The target was a protein from Sphingobacterium annotated as tungsten formylmethanofuran dehydrogenase, possibly a single domain of it. Its binding site spanned helices, strands and loops, and mixed aromatic side chains with histidines and acidic residues.

Target sequence: MKKLQYNIDIIAPKELVADQMIGKETYPKWTTPFSPTSDFEGGWNKGNKIKFTSLDEHGKKHGVLAEIVEHIPHQFITMHHYGYLHGDQEITEGPELAGWENSFENYYFEEKEGVTTVRVEVTDDGEHSEHMNEIWPKALEKLKAMCEG

The starting design, a 72-residue minibinder: MKFTERQLRRMLEKAVKEGGLNSTVVVSPGLEVIFNEDTVILTAIADKSVYSKEYTYEEFRELLRRFGVPPQ

None of these binders was made or assayed, so every structure and effect on binding is a prediction. Each variant was built on the baseline, meaning the best design up to that point, and compared with it.

## Variant 1: Q7Y+R10H

The pair Q7Y+R10H, in the binder's first helix, was expected to hurt. Binder Arg10 had formed a salt bridge with target Glu127, while binder Gln7 only grazed target Glu127 and His128. Histidine is shorter than arginine and mostly uncharged, so it probably could not maintain the bridge. The variant had no reliable bound model, however, and the tyrosine may have contributed.

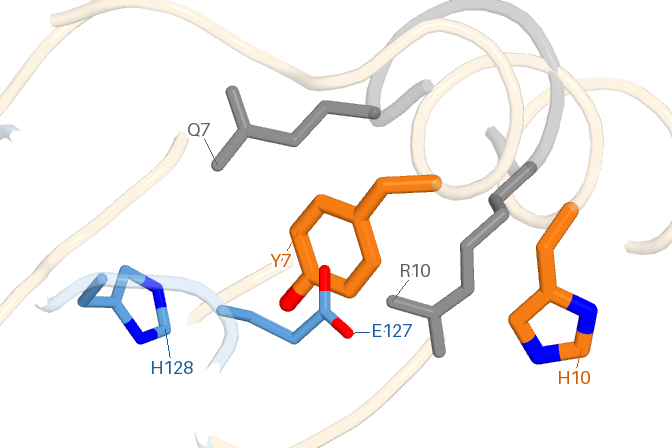
Q7Y+R10H beside target Glu127 and His128, with old side chains in gray, new ones in orange and target residues in blue. The close-ups each come from a single predicted structure, whose polar contacts are dashed; a bond that most other predictions lack is treated as absent in the text.

## Variant 2: S28H+S49Y

Replacing serines in the first and fourth strands, S28H+S49Y, was predicted to hurt. Binder Ser49 had hydrogen-bonded to target His131 and the backbone of target Phe34, whereas binder Ser28 lay at the fringe of target Glu127. The variant could not be placed with confidence. Either ring may have been too bulky for a space that suited serine.

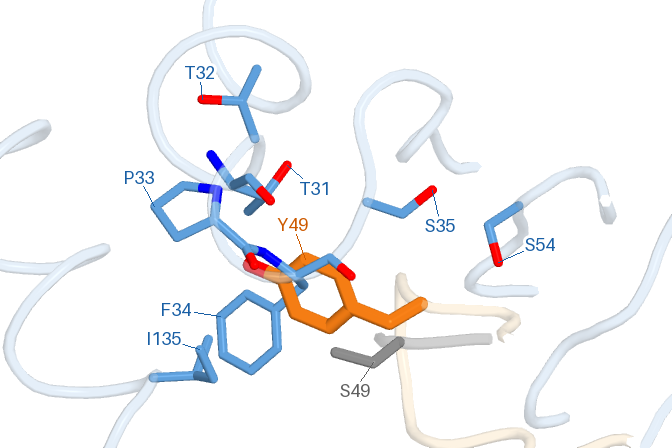
S49Y laid onto the earlier pose, near target Pro33, Phe34 and Ile135.

## Variant 3: Q7F+K53V

Q7F+K53V, in the first helix and fourth strand, was expected to harm binding. Binder Gln7 had only brushed target Glu127 and His128, as binder Lys53 had target Glu57. Such marginal contacts did not explain the decline, and no dependable pose emerged.

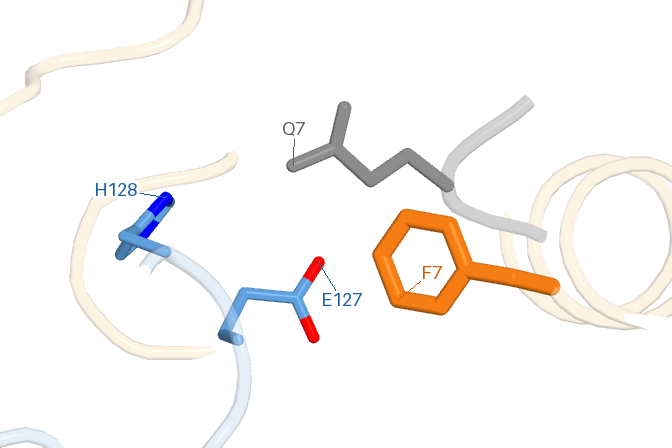
Q7F superimposed on the earlier pose, with target Glu127 and His128.

## Variant 4: T24D

On its own, T24D in the first strand was expected to hurt. Binder Thr24 had no consistent partner on the target, and the new complex was uncertain. Aspartate suits strands less well than threonine and adds negative charge against a partly acidic site, but both explanations were conjecture.

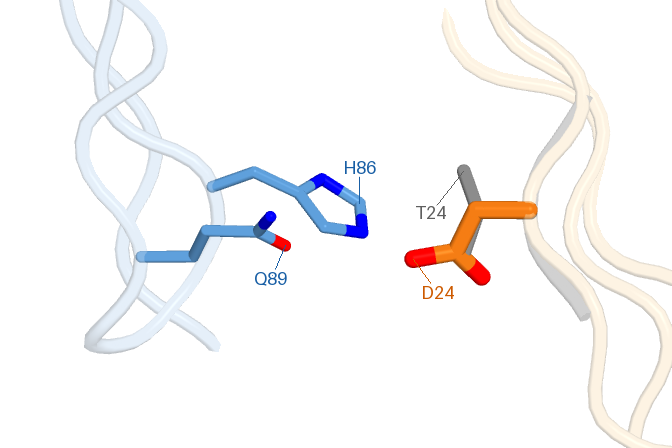
T24D with target His86 and Gln89.

## Variant 5: S49M

The fourth-strand replacement S49M was expected to make little difference, and it was not kept. The serine's hydrogen bonds gave way to methionine packing against target Phe34, His131 and Met132, while binder Lys48 lost its hydrogen bond to target Tyr27. Nonpolar contact apparently made up for the polar losses. This position could therefore hold something larger than serine, at least if it was flexible.

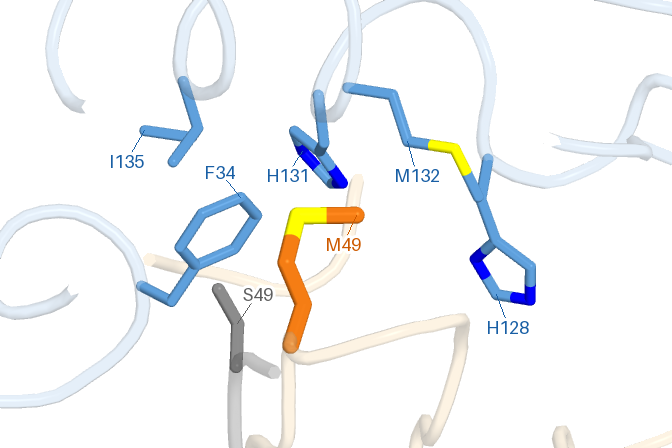
S49M among target Phe34, His131, Met132 and Ile135.

## Variant 6: I45V

I45V, in the third strand, was predicted neither to help nor to hurt, so isoleucine stayed. Both side chains rested against target His62, suggesting that the extra carbon mattered little there. Changes elsewhere seemed to balance: among them, binder Glu32 gained a salt bridge to target Lys60, and binder Lys48 lost its hydrogen bond to target Tyr107.

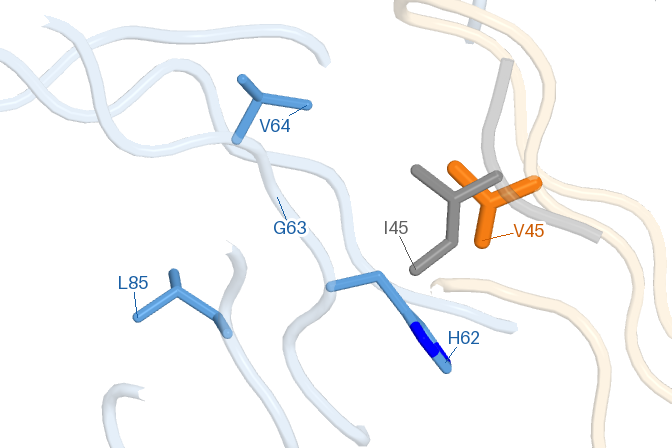
I45V next to target His62, Gly63 and Val64.

## Variant 7: G30L+A46Q

Together, a loop replacement and a third-strand replacement, G30L+A46Q, were expected to hurt. Binder Ala46 had sat against target His128, and binder Gly30 had skimmed target Tyr84. With no trustworthy pose for the variant, the cause stayed open. Glutamine may have crowded the interface, or the loop may have needed glycine's backbone freedom.

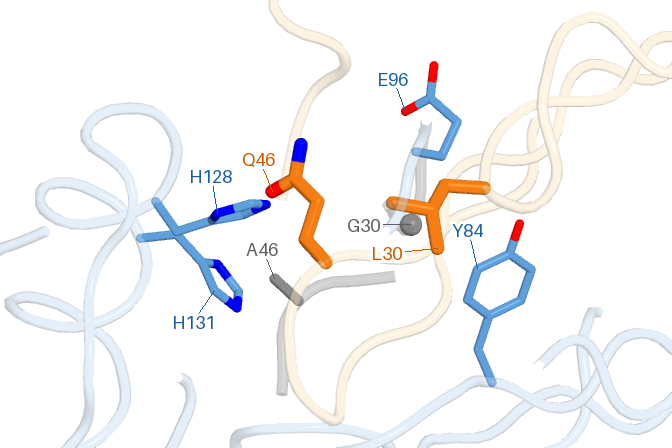
G30L+A46Q with target Tyr84, Glu96, His128 and His131.

## Variant 8: S23E

The prediction for S23E, in the first strand, was that it would hurt. Binder Ser23 had made no lasting contact with the target, and the variant's placement was unresolved, so contacts offered no explanation. Like T24D, it put an acid on this strand.

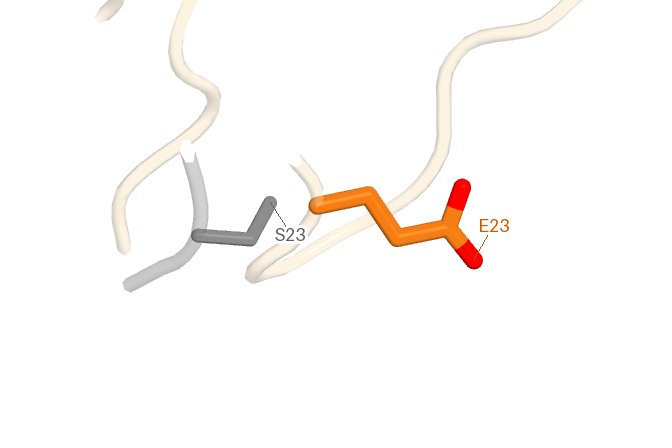
S23E, with no target residue near enough to be drawn.

## Variant 9: L31K+K48N

L31K+K48N, in the second strand and the loop after the third, was expected to hurt. Binder Lys48 had lain against target Tyr27, Thr31, Phe34 and Trp136, hydrogen-bonding to target Tyr27 and Tyr107 and forming a salt bridge with target Glu105. Lysine suits such a pocket because its long hydrocarbon stem ends in a positive charge, and asparagine has neither feature. Yet binder Leu31, which had packed against target Glu127, changed too, and no convincing pose emerged, so the blame could not be assigned.

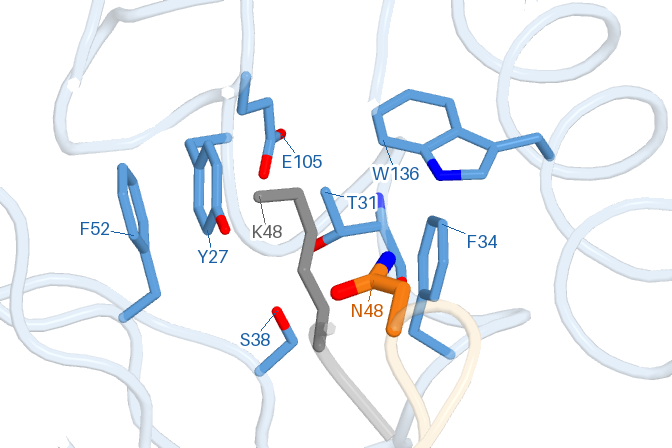
K48N laid onto the earlier pose, among target Tyr27, Phe34, Glu105 and Trp136.

## Variant 10: I41L+D47S

I41L+D47S, in the third strand and the loop following it, was expected to help greatly, and it became the baseline. Binder Asp47 had hydrogen-bonded to target Trp136 but held its negative charge close to target Glu105. Serine kept the bond to the tryptophan, added one to the glutamate and packed against target Met132, plausibly turning repulsion into attraction. Binder Leu41 met target His86, whereas the isoleucine had lacked a steady partner.

The binder also shifted. Its Thr24 and Ser28 gained hydrogen bonds to target Glu96 and Glu127, respectively, while its Arg6 lost a salt bridge to target Glu127. Both replacements were carried forward, and neither could be credited alone.

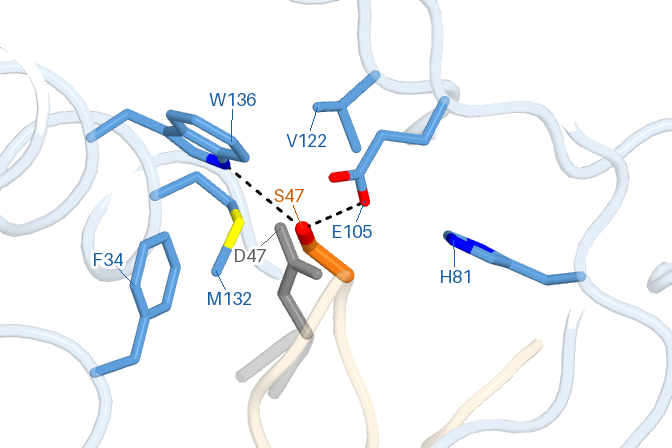
D47S with target Glu105, Val122, Met132 and Trp136.

## Variant 11: L31R+K48F

Against the new baseline, L31R+K48F was expected to hurt badly. Binder Leu31 had still leaned on target Glu127, and binder Lys48 had still occupied the aromatic pocket. Phenylalanine might seem suited to those rings, but it cannot reproduce lysine's hydrogen bonds or its salt bridge to target Glu105. That was a plausible cause, although the pose was uncertain and the arginine's effect could not be separated.

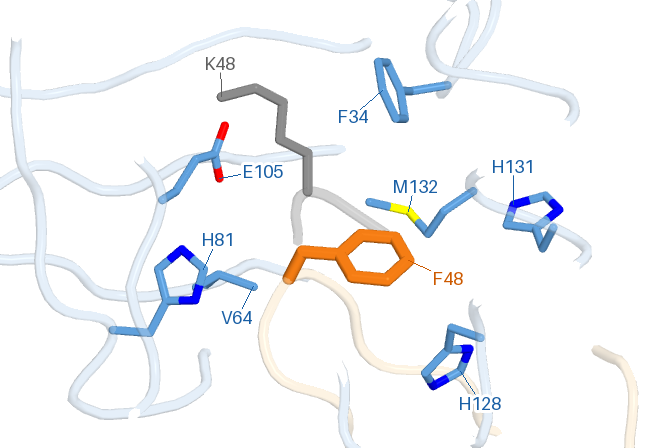
K48F near target Phe34, His81, Glu105 and Met132.

## Variant 12: S47R

A single loop replacement, S47R, was predicted to hurt severely. Binder Ser47 had hydrogen-bonded to target Glu105 and Trp136, and with arginine no credible bound arrangement was found. A positive charge beside the glutamate looked attractive, but the side chain was probably too large for the space.

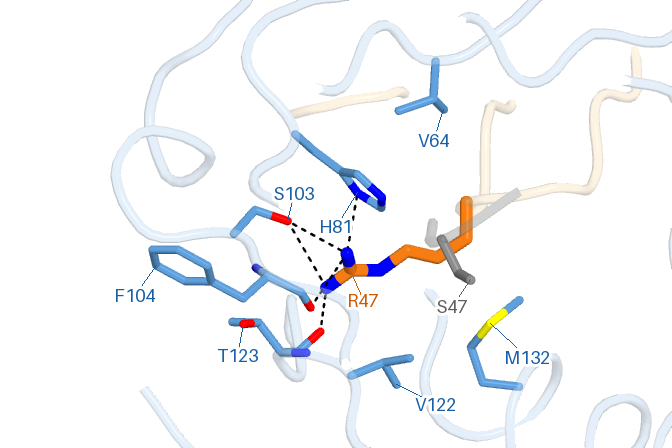
S47R among target Val64, His81, Val122 and Met132.

## Variant 13: T4I+I34Y

T4I+I34Y, in the opening loop and second strand, was expected to hurt considerably. Binder Thr4 had made only glancing contact with target Glu130, as had binder Ile34 with target Tyr84 and Glu96. The variant lacked a reliable pose, and those light contacts did not account for so large an effect.

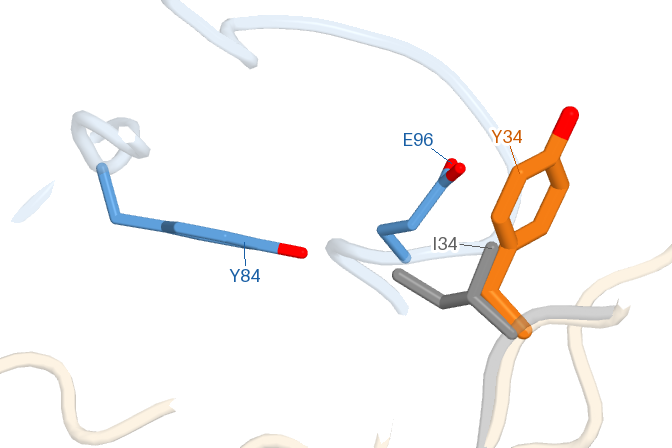
I34Y superimposed on the earlier pose, beside target Tyr84 and Glu96.

## Variant 14: V26L+E32D

In the first and second strands, V26L+E32D was expected to do substantial harm. Binder Glu32 had hydrogen-bonded to target Tyr84 and packed against target Glu96. The shorter aspartate instead rested on that tyrosine and bonded to target His86. Binder Leu26 pressed against target Glu96, which valine had hardly reached.

The pose shifted, restoring some starting contacts but breaking the hydrogen bonds from binder Thr24 and Ser28 to target Glu96 and Glu127. Even conservative replacements could apparently move the binder into a poorer fit.

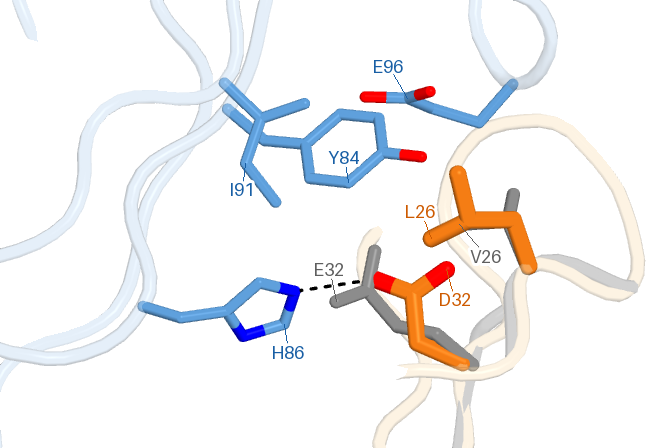
V26L+E32D with the old binder laid onto the new pose, near target Tyr84, His86 and Glu96.

## Variant 15: E32F

E32F, in the second strand, was expected to help a great deal, and it joined the baseline. The glutamate's hydrogen bond to target Tyr84 was gone, and phenylalanine packed against both target Tyr84 and Glu96. The likely benefit was a broad ring against the tyrosine, together with removal of a negative charge beside an acid.

Among other changes, binder Lys2 and Thr4 engaged target His131, and binder Arg6 regained its salt bridge to target Glu127, although binder Thr24 lost its hydrogen bond to target Glu96.

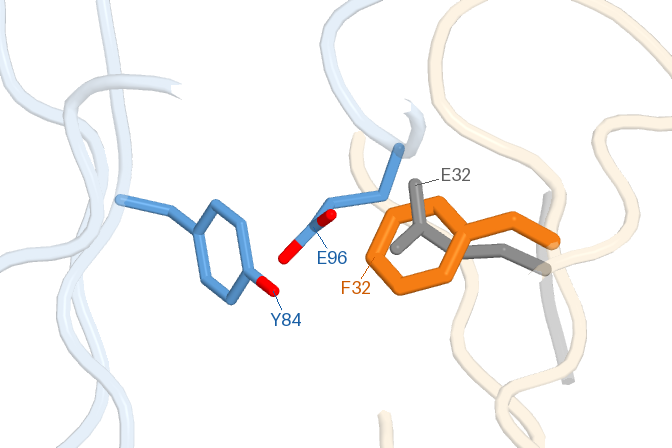
E32F beside target Tyr84 and Glu96.

## Variant 16: R10L+F32L

R10L+F32L, in the first helix and second strand, was predicted to hurt and was not kept. Binder Leu32 still packed against target Tyr84 and Glu96, but binder Leu10 scarcely reached target Glu127, where arginine had supplied packing and a salt bridge. Binder Leu31 also lost contact with that glutamate. The missing bridge was a reasonable suspect, though losing the ring may also have mattered.

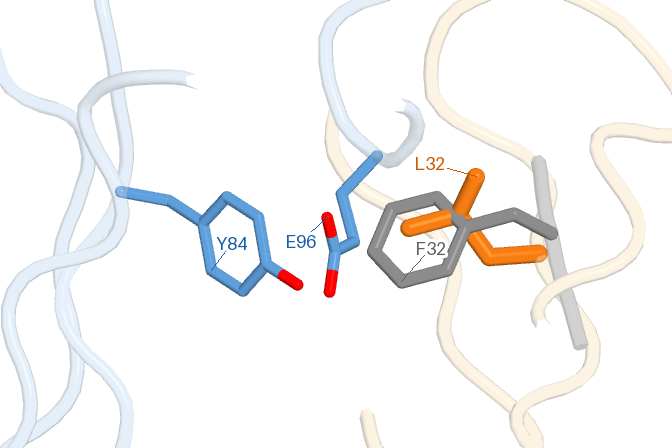
F32L beside target Tyr84 and Glu96.

## What the predictions favored

The best design was variant 15, which carried E32F+I41L+D47S. It was predicted to be far better than the start, and its interface was modelled with confidence.

Final sequence: MKFTERQLRRMLEKAVKEGGLNSTVVVSPGLFVIFNEDTVLLTAIASKSVYSKEYTYEEFRELLRRFGVPPQ

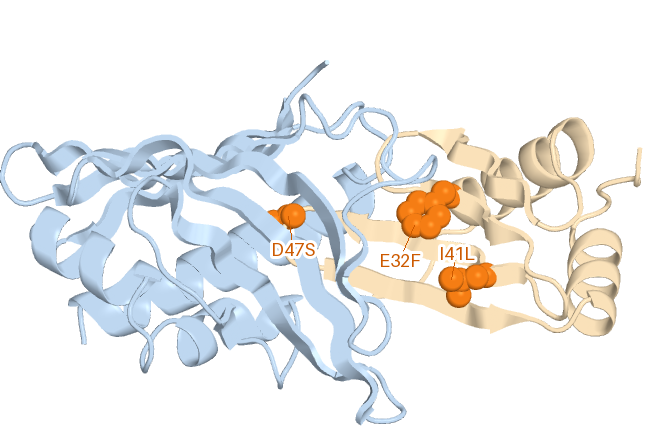
The final complex, with the target in pale blue, the binder in pale orange and the E32F+I41L+D47S side chains as orange spheres.

The predictions favored a small, neutral hydrogen-bonding residue at binder position 47, facing target Glu105 and Trp136, next to a lysine at 48 that reached the same glutamate through the aromatic pocket. They also favored phenylalanine at binder position 32 against target Tyr84 and Glu96, the only gain traced to a single replacement. Binder Arg6 and Arg10 complemented target Glu127, while binder Leu41, Ile45 and Ala46 supplied nonpolar packing. In the starting design, valine at 45 and methionine at 49 were tolerated without benefit.

The clearest things to avoid were arginine at binder position 47 and acids at 23 or 24. The predictions also leaned against acids facing target Glu96 or Glu105, and against giving up binder Arg10, Leu31 or Lys48, although those three were only ever changed as part of a pair.